Target, a bacterial fibronectin type-III domain-containing protein: MAVSFGVFGTDTMDKIGVYSLRIESEIAPNKWIEEFTVYGSSDPDTFYAMDTIQHGGDFYFDGMPGVKYRAVMVAYAKNASGYEYSKEMACTGRYCE

Starting binder, a nanobody of 122 residues: AVQLQASGGGFVQPGGSLRLSCAASGFSEYNNEVNWFRQAPGKEREFVSEINTGTGRTYYADSVKGRFTISRDNSKNTVYLQMNSLRAEDTATYYCAKPGEPYGEDAGKTYWGQGTQVTVSS

Backbone model:
Amino acid sequence: MAVSFGVFGTDTMDKIGVYSLRIESEIAPNKWIEEFTVYGSSDPDTFYAMDTIQHGGDFYFDGMPGVKYRAVMVAYAKNASGYEYSKEMACTGRYCE
Amino acid sequence: AVQLQASGGGFVQPGGSLRLSCAASGFSEYNNEVNWFRQAPGKEREFVSEINTGTGRTYYADSVKGRFTISRDNSKNTVYLQMNSLRAEDTATYYCAKPGEPYGEDAGKTYWGQGTQVTVSS
């Protein structure tokens, strides 16, 4: 199971990427429960990039057959003005927006 | 509350060394980054270095890599910036900074310490 993510800044950022990625499963129509959350600081080579306008990649996990998953991402970036976090962004299937 | 105090600035000759300190508190399980930024007169503030005080992971701007070392002493809630092989272009006011929480009232906030002046001149 792969989740494709992408984070874009307004300009070249000192650091940009994924603060957190929560994986949820659908246990009933429109009823989602958290399976786990991965934080960017625990795998910075996957989730962060330095001195760039954007960062993207794939996160892999073992899903159960027949189970529908979604990912909920909080991105962040920093530049000379400080830190900025995104709102939570949910995605279904292969990518987050 | 988050509290940041930077100190250790001074006057030094080119090739010299100086150590800055940032006393920092208000850390959480997932929000443990401490940064150094600097700003020279007439220039934009720029990133210098970052440490995650929980994991010890560090990052450096290319302009200081190999000359500056960021470190921590968690028993003193203090982050250090050891600056070696100083050059005139390192002259700036140095600031330590920390992000706020990603949620709630602190979302989008950055906490800045008072600046400390570093002057590298013959």

The site lay mostly on the target's strands, where Lys15 and Lys78 offered positive charges among several tyrosines, including Tyr19, Tyr76, Tyr83 and Tyr85. A helical stretch added Pro44 and Asp45, and loops added Ala80 and Glu88. The nanobody met this surface with all three CDR loops and part of its framework. Residues are numbered sequentially along each chain, without an antibody scheme.

Nothing here was measured: every structure and outcome is a computed prediction. Each step made three replacements in the best binder so far, called the reference, which at first was the starting design.

Step 1 was Y30Q+R57S+G100F. Binder Tyr30 had rested against target Tyr39, Arg57 had touched target Pro44 and formed a salt bridge with Asp45, and the Gly100 backbone had hydrogen-bonded to target Tyr85. The change decreased the binder's predicted affinity. No reliable pose emerged, so the loss of an aromatic contact and a charge pair was only a possible explanation.

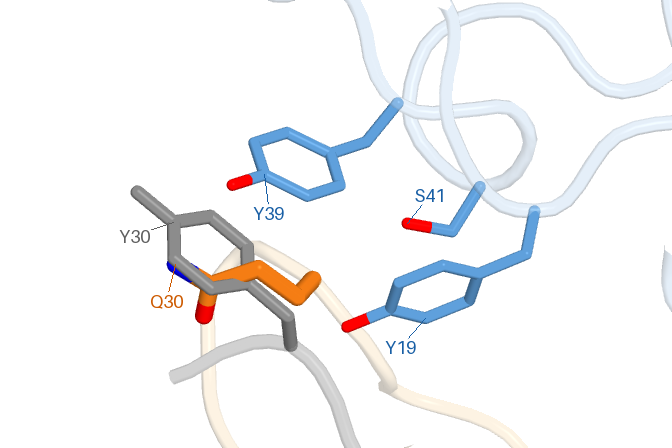
Y30Q near target Tyr19, Tyr39 and Ser41, with the old side chain in gray, the new one in orange and target residues in blue. Each close-up shows one of several predicted models, with close polar atoms joined by dashes; a bond that most other predictions lack is treated as absent in the text.

Step 2, R57T+P99V+G108L, replaced the same arginine, a CDR3 proline lying against target Tyr83, and a glycine that grazed target Tyr83 and Tyr85. Following these replacements, predicted binding was greatly reduced. The complex could not be modelled confidently. Threonine cannot supply arginine's charge, and removing proline may have loosened the loop.

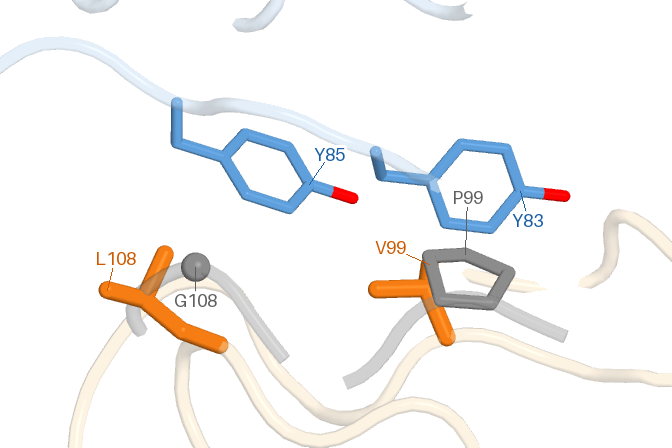
P99V and G108L beside target Tyr83 and Tyr85.

Step 3 was R57Y+K109H+T110V. Besides Arg57, it altered Lys109, which had no steady partner, and Thr110, which sat against target Gly82 and hydrogen-bonded to the Tyr83 backbone. Expected affinity after the change: sharply reduced. The binder's placement was uncertain, but valine has roughly threonine's shape without its hydroxyl, so that hydrogen bond may have been one cost.

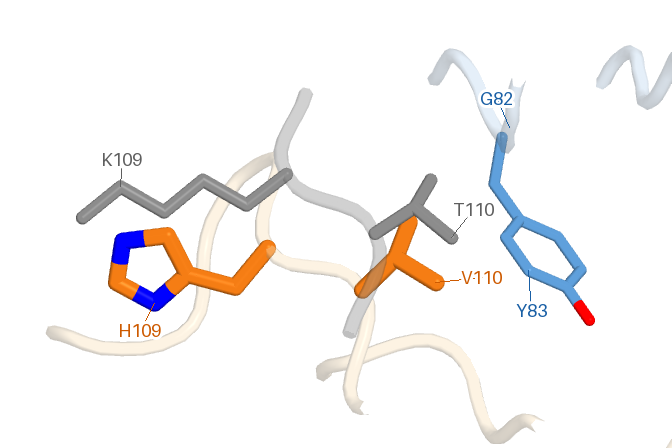
T110V and K109H with target Gly82 and Tyr83.

Step 4 was N35D+N52H+G108M. In CDR1, Asn35 had touched and hydrogen-bonded to target Lys78 and Tyr83. Asn52 had only brushed target Ser41, as Gly108 had target Tyr83 and Tyr85. The change increased the binder's predicted affinity, and this design became the reference.

Asp35 kept the hydrogen bond to target Tyr83 and formed a salt bridge with Lys78, while His52 settled against target Ser41 and Met108 against target Glu84. Binder Glu33 moved its salt bridge from target Lys15 to Lys78 and let go of Tyr83, which binder Ala97 now engaged. Aspartate adds a negative charge with little change in size, a plausible advantage beside a lysine, although this step could not separate the three contributions.

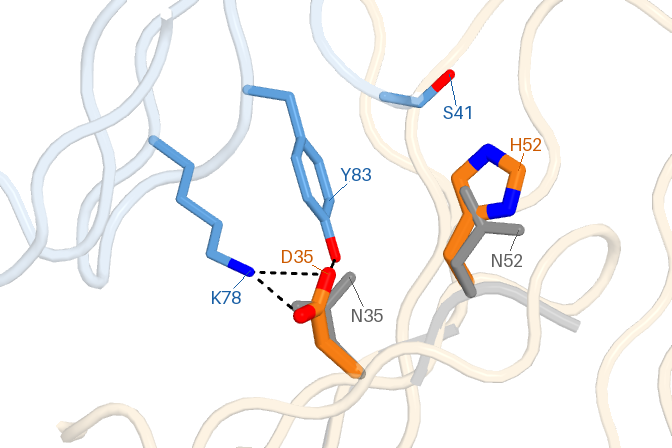
N35D and N52H with target Ser41, Lys78 and Tyr83.

Step 5, D35N+T53L+E101D, replaced the aspartate paired with target Lys78, along with Thr53, which had no stable contact, and Glu101, which skimmed target Tyr85. Following it, modelled binding was greatly reduced. Asn35 still hydrogen-bonded to target Lys78 and Tyr83, but the lysine lost its salt bridges to binder positions 35 and 33. The other two replacements gained no contacts, making the lost charge the likeliest cause.

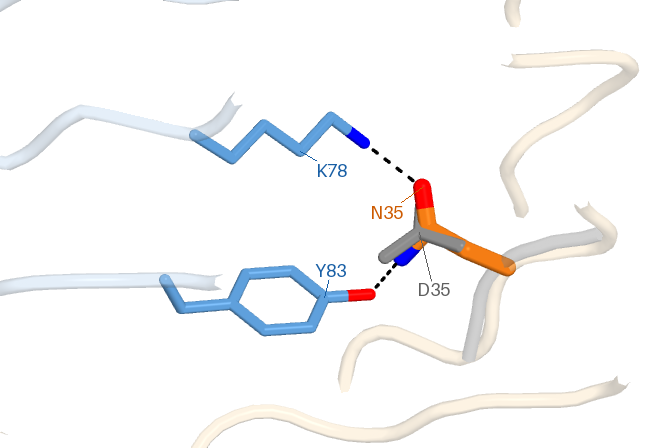
D35N beside target Lys78 and Tyr83.

Step 6 was D35N+R57Y+K109Y. In this reference, Asp35 held target Lys78 and Tyr83, Arg57 leaned on target Pro44, and Lys109 just reached target Tyr83. Predicted affinity after the replacements: much lower. There was no dependable pose to inspect, though removing the charge at position 35 may again have contributed.

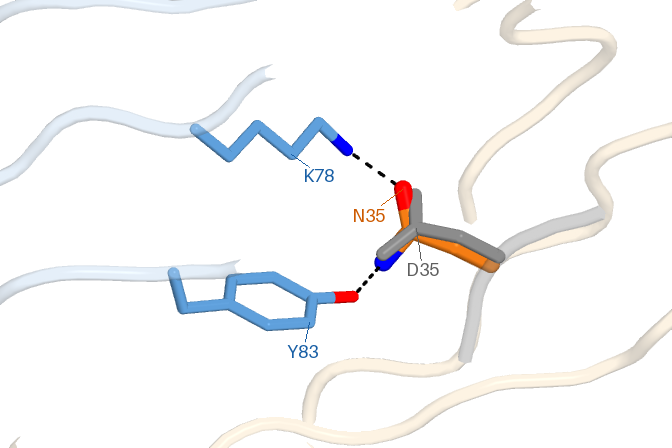
Target Lys78 and Tyr83 around D35N.

Step 7, H52D+M108G+K109Y, replaced the histidine against target Ser41, the methionine against target Glu84 and the lysine grazing target Tyr83. The change increased the binder's computed affinity. This design became the reference, carrying Asp35, Asp52 and Tyr109, with glycine restored at 108.

Asp52 and Gly108 made only glancing contacts, and Tyr109 had no steady one. Elsewhere, binder Glu33 regained contact with target Tyr83 and binder Tyr103 hydrogen-bonded to target Glu88, while backbone hydrogen bonds from binder Tyr30 and Ala107 disappeared. The contacts did not clearly explain the gain.

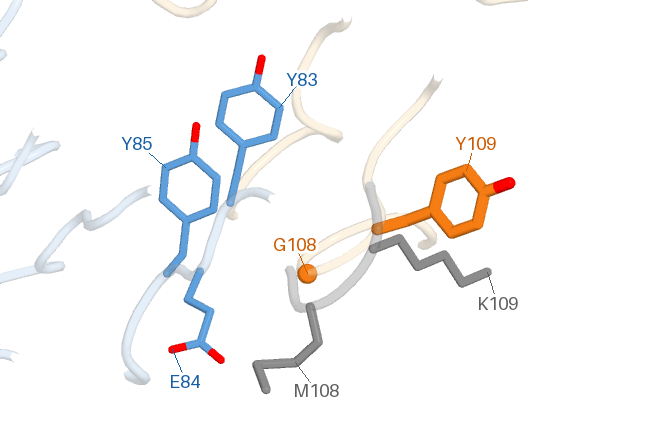
M108G and K109Y with target Tyr83, Glu84 and Tyr85.

Step 8 was N31F+P99I+Y103I. Asn31 had brushed target Tyr19 and Tyr85, Pro99 had lain against target Tyr83 and Tyr85, and Tyr103 had touched target Val74 and hydrogen-bonded to Glu88. Following the change, predicted binding was strongly reduced. All three new side chains found target tyrosines to lean on, but the Glu88 bond vanished and binder Asp35 lost its close packing against target Lys78 and Tyr83. Added hydrophobic contact apparently did not make up for the disturbed fit.

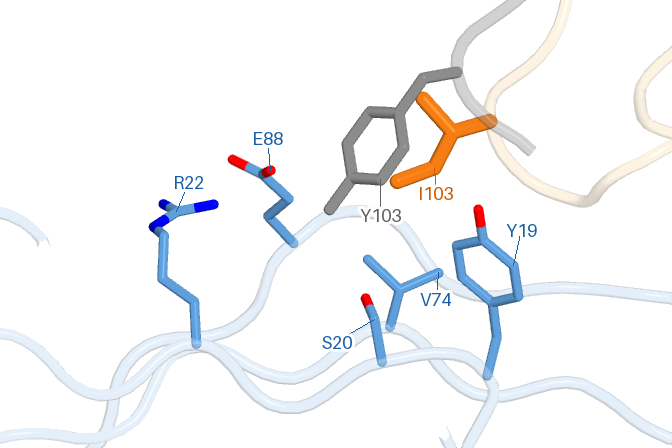
Y103I among target Tyr19, Ser20, Arg22, Val74 and Glu88.

Step 9, D35N+R57Y+E101D, replaced the salt-bridge partners of target Lys78 and Asp45, plus a glutamate with no steady contact. Expected affinity afterward: greatly reduced. Asn35 retained hydrogen bonds and Tyr57 still met target Pro44, but neither could form a charge pair, and binder Ala97 lost its hold on target Tyr83. This suggested that charge mattered beyond simply filling the space.

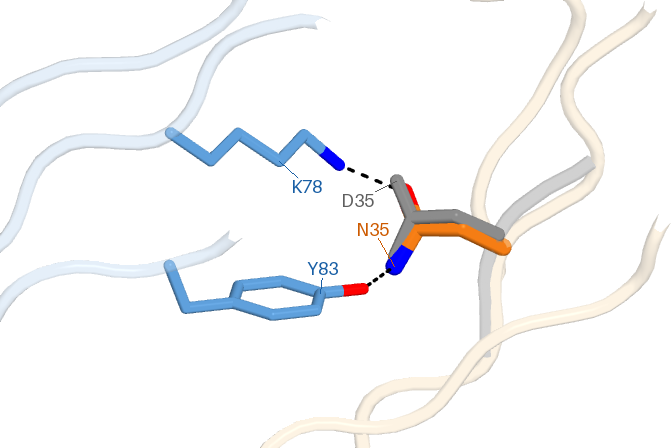
D35N with target Lys78 and Tyr83.

Step 10 was E50W+D52S+P99L. In CDR2, Glu50 had bridged target Lys15 and Lys78 and Asp52 had grazed target Ser41, while Pro99 had touched target Tyr83 and Tyr85. The change sharply decreased the binder's predicted affinity, and no trustworthy pose was found. A bulky, neutral tryptophan was probably a poor substitute for an acid serving two lysines, though the other replacements may have shared the blame.

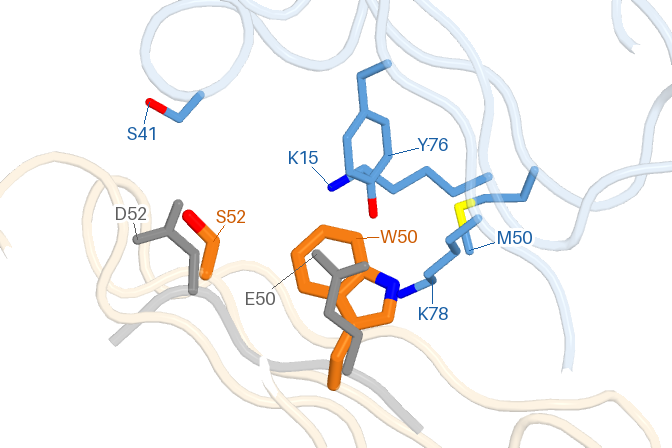
E50W and D52S laid onto the reference pose, with target Lys15, Ser41 and Lys78.

Step 11 was R57H+P102D+T110I. Arg57 had paired with target Asp45, Pro102 had rested on target Tyr19 and Tyr85, and Thr110 had bonded to the target's Tyr83 backbone. Following these replacements, computed binding was greatly reduced, and the new contacts could not be assigned. Each replacement had a plausible cost: histidine is mostly neutral, aspartate brings charge to an aromatic surface, and isoleucine lacks a hydroxyl.

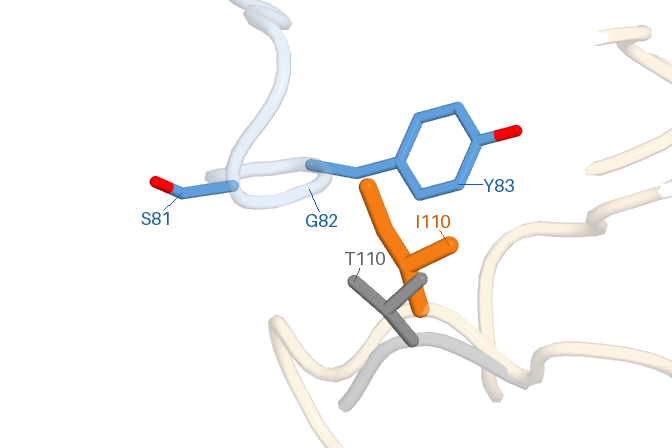
T110I laid onto the reference pose, beside target Ser81, Gly82 and Tyr83.

Step 12, A97V+G100A+P102A, stayed within CDR3. Ala97 had touched target Tyr83 and made a backbone hydrogen bond to it, Gly100 had skimmed target Tyr85, and Pro102 had met target Tyr19 and Tyr85. Predicted affinity after the change: far lower. Yet Val97 and Ala102 kept the same partners, and the Ala100 backbone gained a hydrogen bond to target Tyr85. The contacts left the drop unexplained, and altered loop shape or stiffness was only a guess.

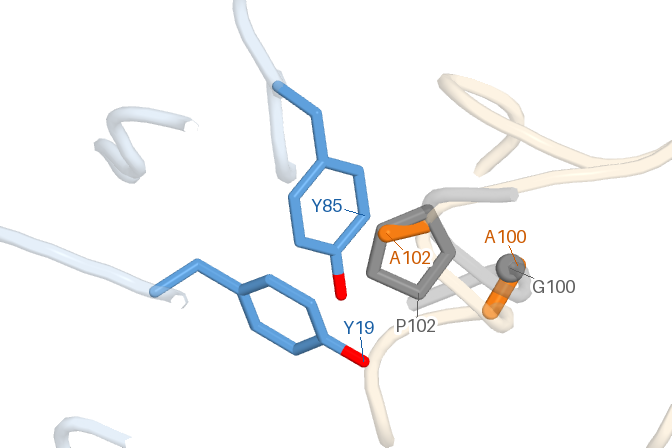
P102A and G100A beside target Tyr19 and Tyr85.

Step 13 was Y30N+K98T+T110L. Tyr30 had lain against target Tyr39, Lys98 had brushed target Tyr83, and Thr110 had touched target Gly82 and Tyr83, bonding to the latter's backbone. The change greatly decreased the binder's modelled affinity. The new residues kept the same neighbors, but Leu110 could not make the hydrogen bond. That loss may have contributed, as may the removal of the ring at position 30.

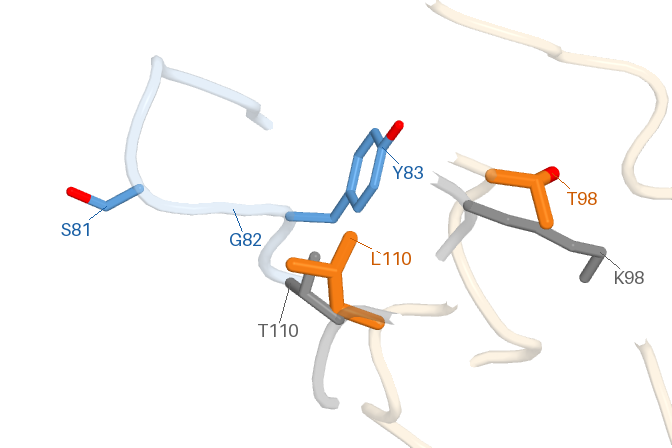
T110L and K98T with target Ser81, Gly82 and Tyr83.

Step 14 was E33D+Y59W+P102T. Glu33 had paired with target Lys78, hydrogen-bonded to Tyr76 and touched Tyr83. Tyr59 had rested on target Met50, and Pro102 on target Tyr19 and Tyr85. Following the change, predicted binding was strongly reduced.

Asp33 kept the bond to target Tyr76 but paired with Lys15 instead, Trp59 added contact with target Pro44, and Thr102 kept both tyrosines. Binder Tyr30, Arg45 and Phe47 each lost an interaction. The shorter acid or the larger ring may have shifted how the binder sat.

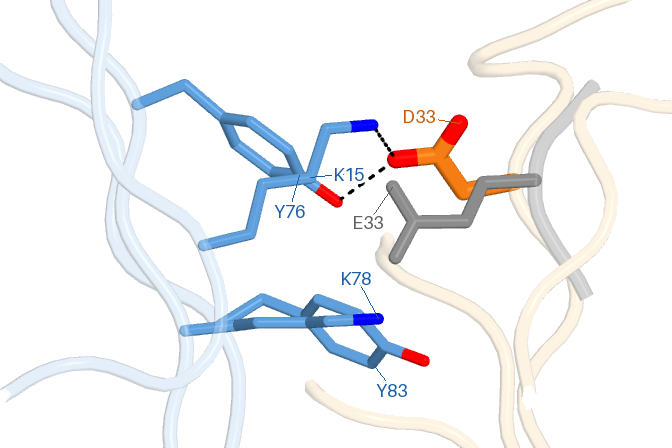
E33D among target Lys15, Tyr76, Lys78 and Tyr83.

Step 15, T55N+P102L+G108L, replaced the proline against target Tyr19 and Tyr85 and two lightly engaged residues, Thr55 near target Ser41 and Gly108 near target Tyr83 and Tyr85. Computed affinity afterward: greatly reduced. No convincing pose emerged. Losing the proline may have unsettled CDR3; bulk alone at 108 was a weaker explanation, since methionine had been accommodated there in step 4.

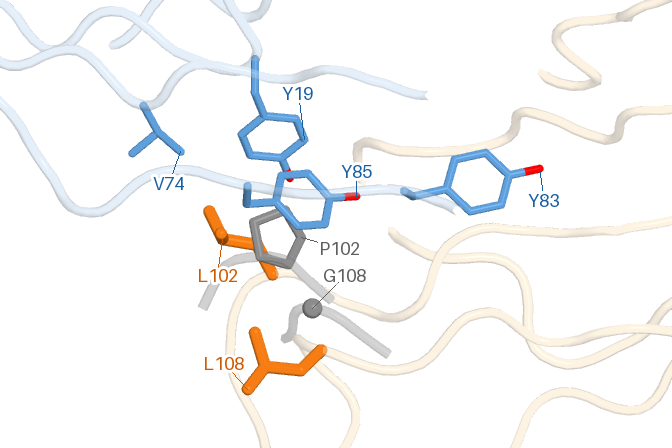
P102L and G108L with target Tyr19, Val74, Tyr83 and Tyr85.

Step 16 was E50R+A97I+G108S. Glu50 had joined both target lysines, Ala97 had held target Tyr83, and Gly108 had grazed target Tyr83 and Tyr85. The change sharply decreased the binder's expected affinity. Although the geometry was unresolved, arginine at 50 would put a positive charge beside two others, so repulsion was a reasonable suspect.

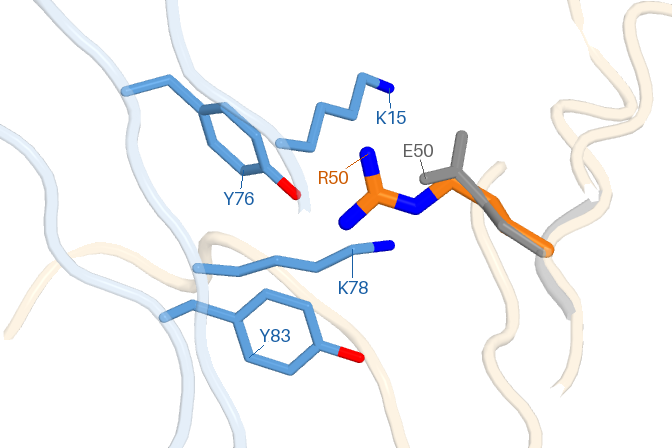
E50R laid onto the reference pose, with target Lys15, Tyr76, Lys78 and Tyr83.

Step 17, D35N+R57Y+E105P, replaced the partners of target Lys78 and Asp45 together with Glu105, which had no lasting contact. Following it, predicted binding was greatly reduced. As in step 9, Asn35 kept its hydrogen bonds and Tyr57 touched target Pro44, but both salt bridges were gone and binder Ala97 released target Tyr83. Pro105 found no steady partner. The same result with a different third replacement pointed toward the shared pair.

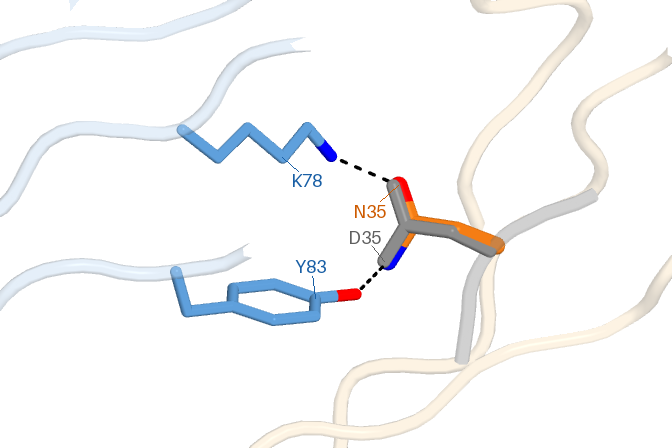
D35N next to target Lys78 and Tyr83.

The best design overall was the reference from step 7, which differed from the start by N35D+N52D+K109Y. Its interface was modelled with confidence, and its predicted binding was far better than the starting design's.

Final binder: AVQLQASGGGFVQPGGSLRLSCAASGFSEYNNEVDWFRQAPGKEREFVSEIDTGTGRTYYADSVKGRFTISRDNSKNTVYLQMNSLRAEDTATYYCAKPGEPYGEDAGYTYWGQGTQVTVSS

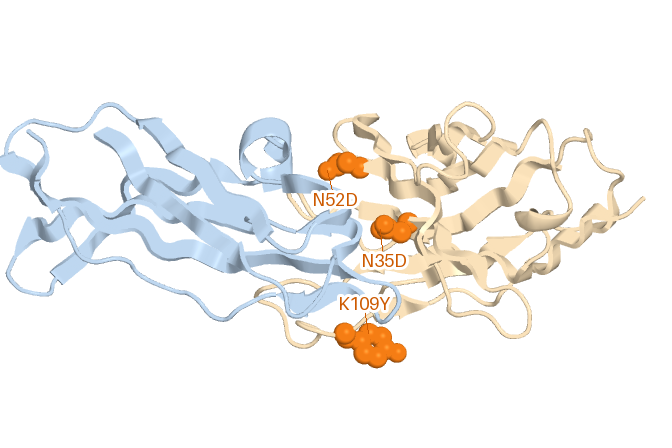
The whole final complex, with the target in pale blue, the binder in pale orange and the side chains that differ from the start as orange spheres.

Because replacements always came in groups, the preferences of single positions remain inferences. The predictions favored, most clearly, an acidic cluster facing the target's lysines: binder Glu33 and Asp35 toward Lys78, and Glu50 toward both Lys15 and Lys78. They also favored a long, positive Arg57 beside target Pro44 and Asp45. Along the target's tyrosines, the preferred CDR3 had a small Ala97, prolines at 99 and 102, and hydroxyl-bearing side chains at 103 and 110, for target Glu88 and the Tyr83 backbone respectively. Binder Tyr30 and Tyr59 supplied aromatic contacts with target Tyr39 and Met50, supported by framework Phe37, Arg45 and Phe47, which were never varied. Binder Asp52 and Tyr109 belonged to the best design without a clear interface role.

The predictions disfavored designs that neutralized, reversed or shortened the acids of the cluster, replaced Arg57, or gave up the CDR3 prolines and those two hydroxyls, even when the substitutes offered more hydrophobic contact.